The target is a bacterial RNA 2',3'-cyclic phosphodiesterase.

Target sequence: MRIFIAALLPQEIKKHIALYLDSIKDRVSGVKWESSEKLHITLKFLGDIKDSKLSKIDDKLTSSTLGKSKIKLRLSNFGGFPSLYRPKILYVGFSESPAIVDLQHTIDSGLQEIGFERDKRKFIPHVTIGRVKSKFKITAPLPIIEEKIFSIETIAVVRSFMDNRGSEYENLSVYQLK

Starting minibinder sequence: MDEEDAIKVALKAAKEAYNKPFLNADTAVEKDGDYLNVIVLFSVRNGKKLTFKGYKVTTKEEDGKAVVKEIKPLDN

All structures here, and all judgments of how a change affects binding, are computed rather than measured.

## Candidate 1: I39W and L74V

Together, I39W and L74V are predicted to diminish binding sharply. In the starting binder, Ile39 on strand 2 rests against target Tyr85, which binder loop residue Leu74 only grazes. The candidate cannot be placed reliably on the target, perhaps because tryptophan is too bulky here. The starting design remains the running best.

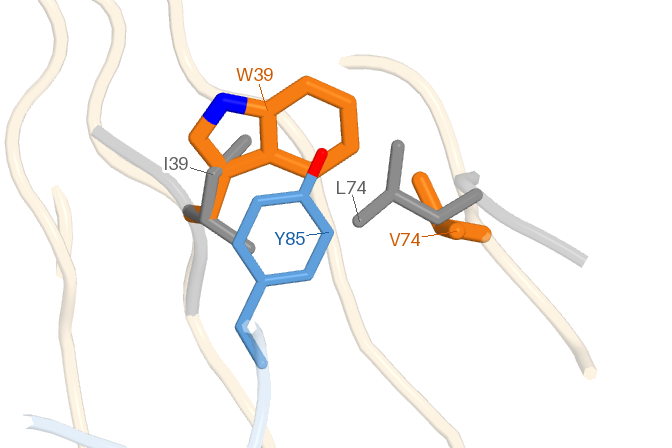
I39W and L74V are overlaid on the earlier pose, with old side chains gray, new ones orange and target Tyr85 blue. Dashes in these pictures mark polar contacts in a single prediction; only those that persist from model to model count as bonds in the text.

## Candidate 2: L74G

L74G is predicted to be deleterious and is dropped. Glycine gives up the loop's light touch on target Tyr85. Although binder Ala28 now meets Tyr85 and binder Phe52 reaches target Leu142, a more flexible loop may cost more than these contacts return.

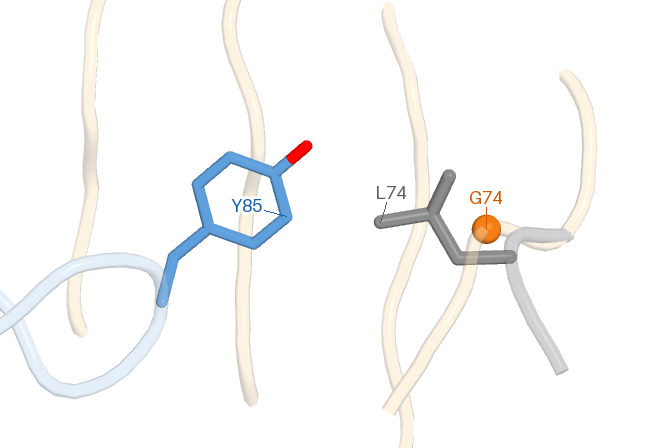
L74G is shown with target Tyr85.

## Candidate 3: R45K

The predicted effect of R45K is neutral, so the running best stands. Both long side chains lie against target Ile144 from strand 2. Elsewhere, binder Ala28 gains contact with target Tyr85, while binder Lys48 loses its backbone hydrogen bond to Ile144 and binder Leu50 its packing against target Leu142.

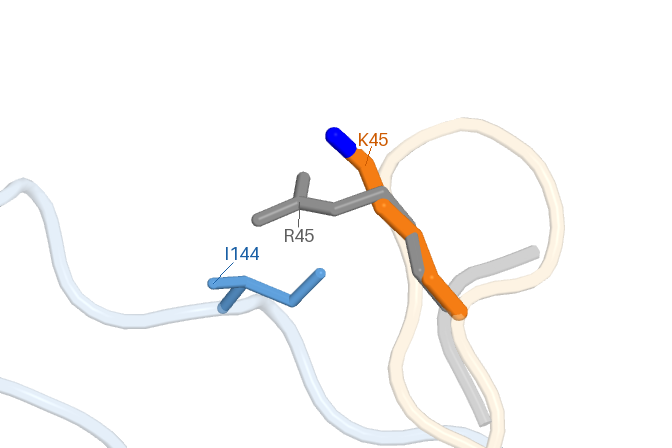
R45K is shown with target Ile144.

## Candidate 4: S43N and F52Y

Pairing S43N with F52Y is predicted to be strongly deleterious, and neither is kept. Binder Ser43 on strand 2 only brushes target Leu84, whereas Phe52 on strand 3 nestles against target Leu84 and Ile138. No dependable pose emerges. A hydroxyl may suit that greasy patch poorly, though neither change is tested alone.

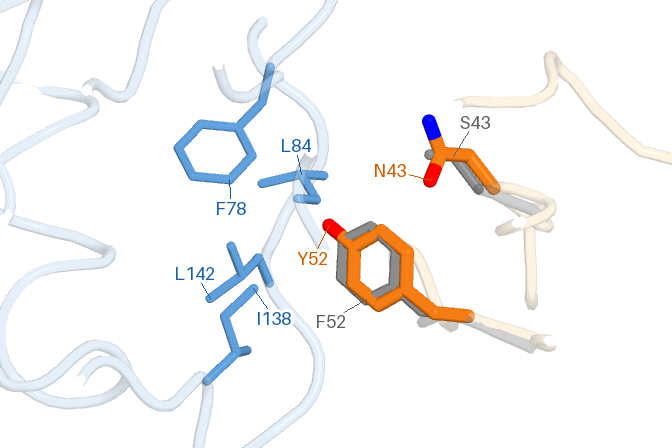
F52Y and S43N appear with target Phe78, Leu84, Ile138 and Leu142.

## Candidate 5: E30D and L41K

E30D with L41K is predicted to diminish binding greatly. In the running best, Glu30 on strand 1 forms a salt bridge with target Arg86, and Leu41 on strand 2 covers target Leu84. The candidate has no credible pose and is discarded. Aspartate may fall short of the arginine, and lysine may put a charge against a nonpolar surface.

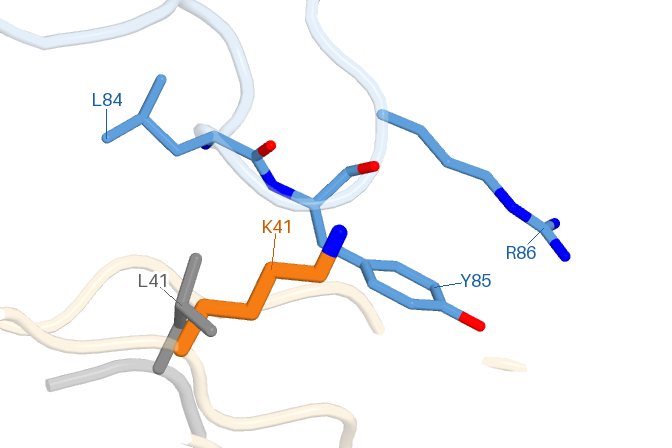
L41K is overlaid on the earlier pose beside target Leu84, Tyr85 and Arg86.

## Candidate 6: D26N

D26N is predicted to be severely deleterious, so aspartate stays. From strand 1, binder Asp26 touches target Ser83 and hydrogen-bonds to the backbone of target Leu84. Asparagine, nearly identical in size, leaves the complex uncertain, suggesting that the charged carboxylate matters as a hydrogen-bond acceptor.

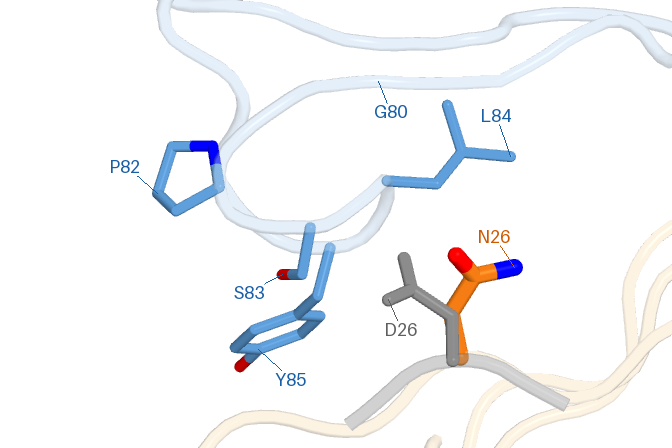
D26N appears with target Gly80, Pro82, Ser83, Leu84 and Tyr85.

## Candidate 7: I39L

I39L is predicted to diminish binding steeply and is set aside. Binder Ile39 leans on target Tyr85, but with leucine no trustworthy arrangement is found. The two side chains are isomers, so shape probably matters here beyond hydrophobicity.

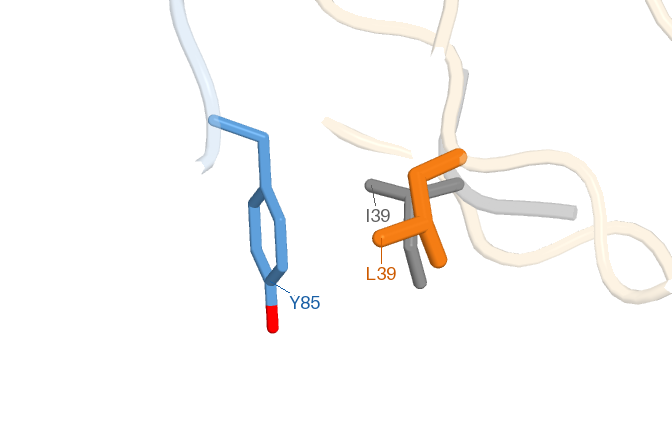
I39L is shown with target Tyr85.

## Candidate 8: K49W

K49W is predicted to boost binding and joins the running best. On strand 3, binder Lys49 touches target Pro141 but sits near the similarly charged target Arg27. Tryptophan spreads across Arg27, Pro141, Leu142 and Pro143 of the target. The gain plausibly comes from removing repulsion and laying a broad ring against arginine and proline, both good partners for aromatics.

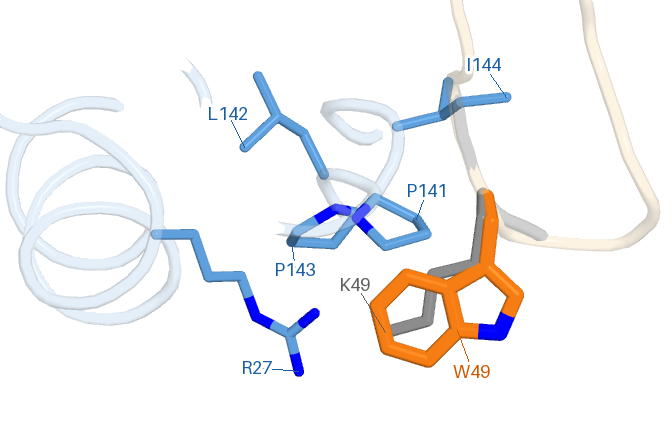
K49W appears with target Arg27 and Pro141 through Ile144.

## Candidate 9: N24R and R45K

Combining N24R and R45K is predicted to be beneficial, and both carry forward. On strand 1, binder Asn24 has no stable partner, whereas arginine reaches target Tyr91 with a hydrogen bond. Binder Lys45 preserves the contact with target Ile144. Binder Asp26 and Leu41 add packing against target Leu84 and Tyr85 respectively, and binder Thr27 gains a backbone hydrogen bond to target Ser83. The earlier neutrality of R45K points toward N24R, although that comparison predates Trp49.

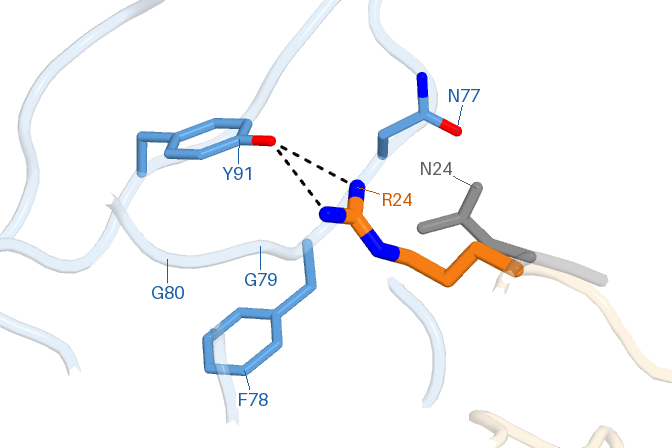
N24R appears with target Asn77 through Gly80 and Tyr91.

## Candidate 10: I39V and L50F

I39V plus L50F is predicted to diminish binding, leaving the running best unchanged. Binder Val39 still meets target Tyr85. On strand 3, Phe50 keeps leucine's contacts with target Phe78 and Leu142, including the backbone hydrogen bond to Leu142, and adds target Pro143 and Ile144. These contacts do not explain the decline.

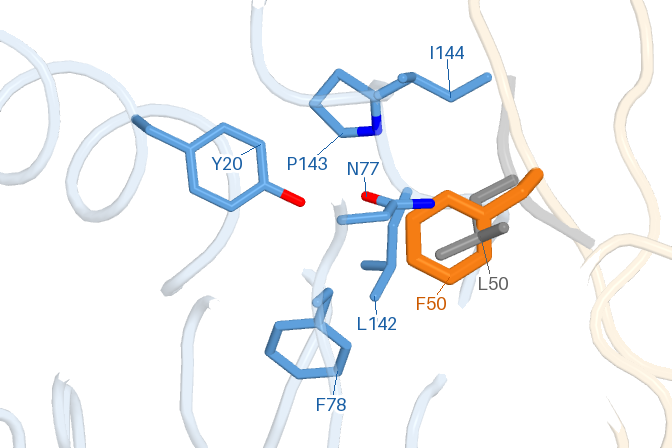
L50F appears with target residues including Phe78, Leu142, Pro143 and Ile144.

## Candidate 11: A28Y and K48N

A28Y and K48N together are predicted to boost binding, and both enter the running best. Binder Ala28 on strand 1 merely skims target Ser83 and Tyr85, while tyrosine lies against target Tyr85 and Arg86. Binder loop residue 48 keeps its backbone hydrogen bond to target Ile144. The added ring is a plausible cause, but its contribution is not isolated.

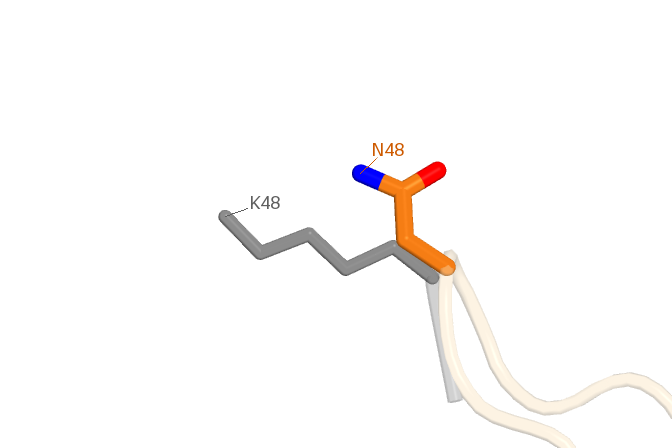
K48N is shown with no target residue near enough to draw.

## Candidate 12: D26E and L50M

D26E with L50M is predicted to be highly deleterious, and both are dropped. Binder Glu26 still hydrogen-bonds to the target's Leu84 backbone but stops packing against Ser83 and Leu84. Binder Met50 keeps its backbone bond but trades packing against target Phe78 and Leu142 for Ile144. Binder Thr27 also loses its hydrogen bond. New contacts from binder Arg24, Phe52 and Leu74 apparently cannot offset the looser fit.

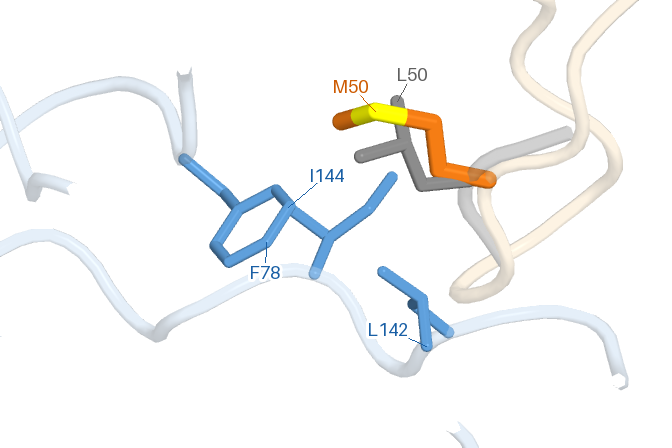
L50M is shown with target Phe78, Leu142 and Ile144.

## Candidate 13: L41I and L50G

L41I and L50G are predicted to diminish binding drastically, so both leucines stay. Binder Leu41 contacts target Leu84 and Tyr85, and binder Leu50 contacts target Phe78 and Leu142. The candidate finds no convincing pose. Glycine removes a hydrophobic side chain and may loosen strand 3, though isoleucine could also contribute.

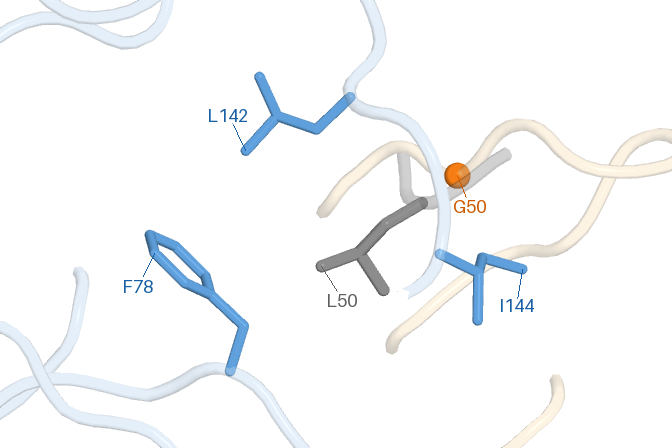
L50G is shown with target Phe78, Leu142 and Ile144.

## Candidate 14: Y35D and V44I

Y35D alongside V44I is predicted to be neutral, and neither is adopted. These positions on binder strand 2 make no lasting target contact before or after, which probably explains the indifference.

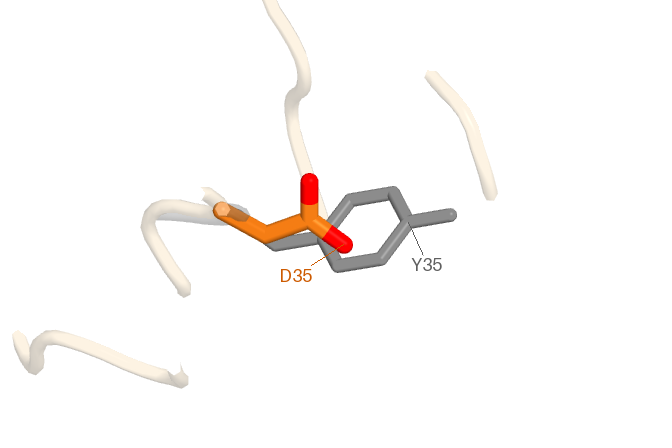
Y35D is shown with no target residue close enough to include.

## Candidate 15: R24A and I39M

Making R24A and I39M together is predicted to be beneficial, giving a new running best. Binder Ala24 forfeits the hydrogen bond to target Tyr91, while Met39 maintains contact with target Tyr85. Binder Asp26 gains a hydrogen bond to target Ser83, and binder Tyr28 extends over target Pro82 and Ser83. The contacts that binder Asp26, Thr27 and Leu41 gained in candidate 9 disappear. Flexible methionine may let the sheet settle differently against this target loop, but either change could be responsible.

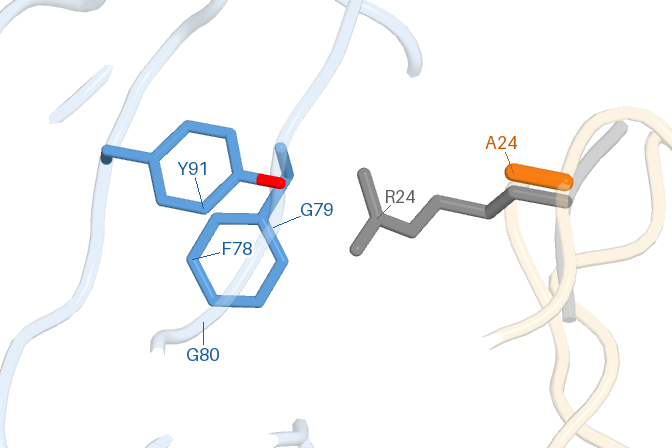
R24A appears with target Phe78, Gly79, Gly80 and Tyr91.

## Candidate 16: Y28Q

Y28Q is predicted to diminish binding, so tyrosine is retained. Binder Gln28 still touches target Pro82 and Ser83, and hydrogen-bonds to Ser83 and the target's Arg86 backbone. However, packing against target Tyr85 and Arg86 is lost, as is the bond from binder Asp26 to Ser83. Aromatic coverage seems worth more here than the new polar contacts.

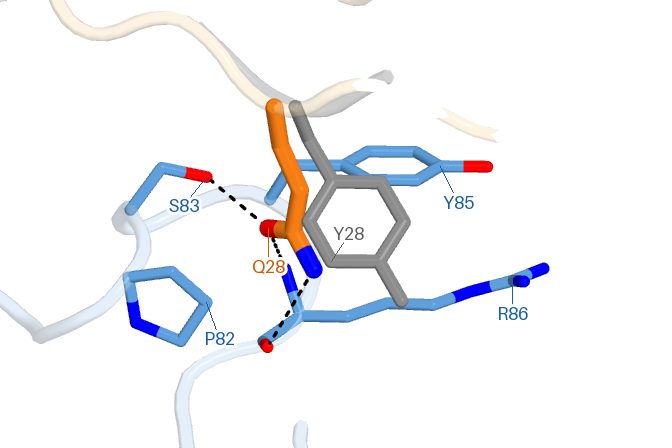
Y28Q appears with target Pro82, Ser83, Tyr85 and Arg86.

## The final design and what the target favors

Candidate 15 is the overall best and is predicted to bind far better than the starting design, from which it differs by N24A, A28Y, I39M, R45K, K48N and K49W.

Final sequence: MDEEDAIKVALKAAKEAYNKPFLAADTYVEKDGDYLNVMVLFSVKNGNWLTFKGYKVTTKEEDGKAVVKEIKPLDN

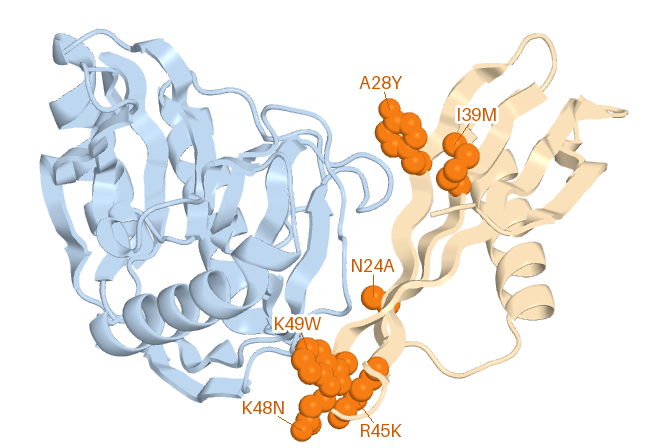
The final complex shows the target in pale blue and the binder in pale orange, with side chains that differ from the start as orange spheres.

The predictions favor a binder sheet that engages two target loops. Against target Pro82 through Arg86, they favor aspartate at binder position 26 for hydrogen bonding and an aromatic ring at 28. Binder Glu30 pairs with Arg86, while nonpolar Met39, Leu41 and Leu74 cover Leu84 and Tyr85 between them.

Along target Ile138 through Ile144, the favored design makes backbone hydrogen bonds from binder positions 48 and 50. Binder Trp49 spans the target's prolines and Arg27, Leu50 fits against target Phe78 and Leu142, and Phe52 bridges both loops. Binder position 45 accepts lysine or arginine.

The predictions argue against a positive charge at binder position 49, asparagine at 26, glutamine at 28, leucine at 39 and glycine at 74. Replacing binder Glu30, Leu41, Leu50 or Phe52 also looks risky, as does glutamate at 26 or tryptophan at 39, though that evidence comes only from paired changes.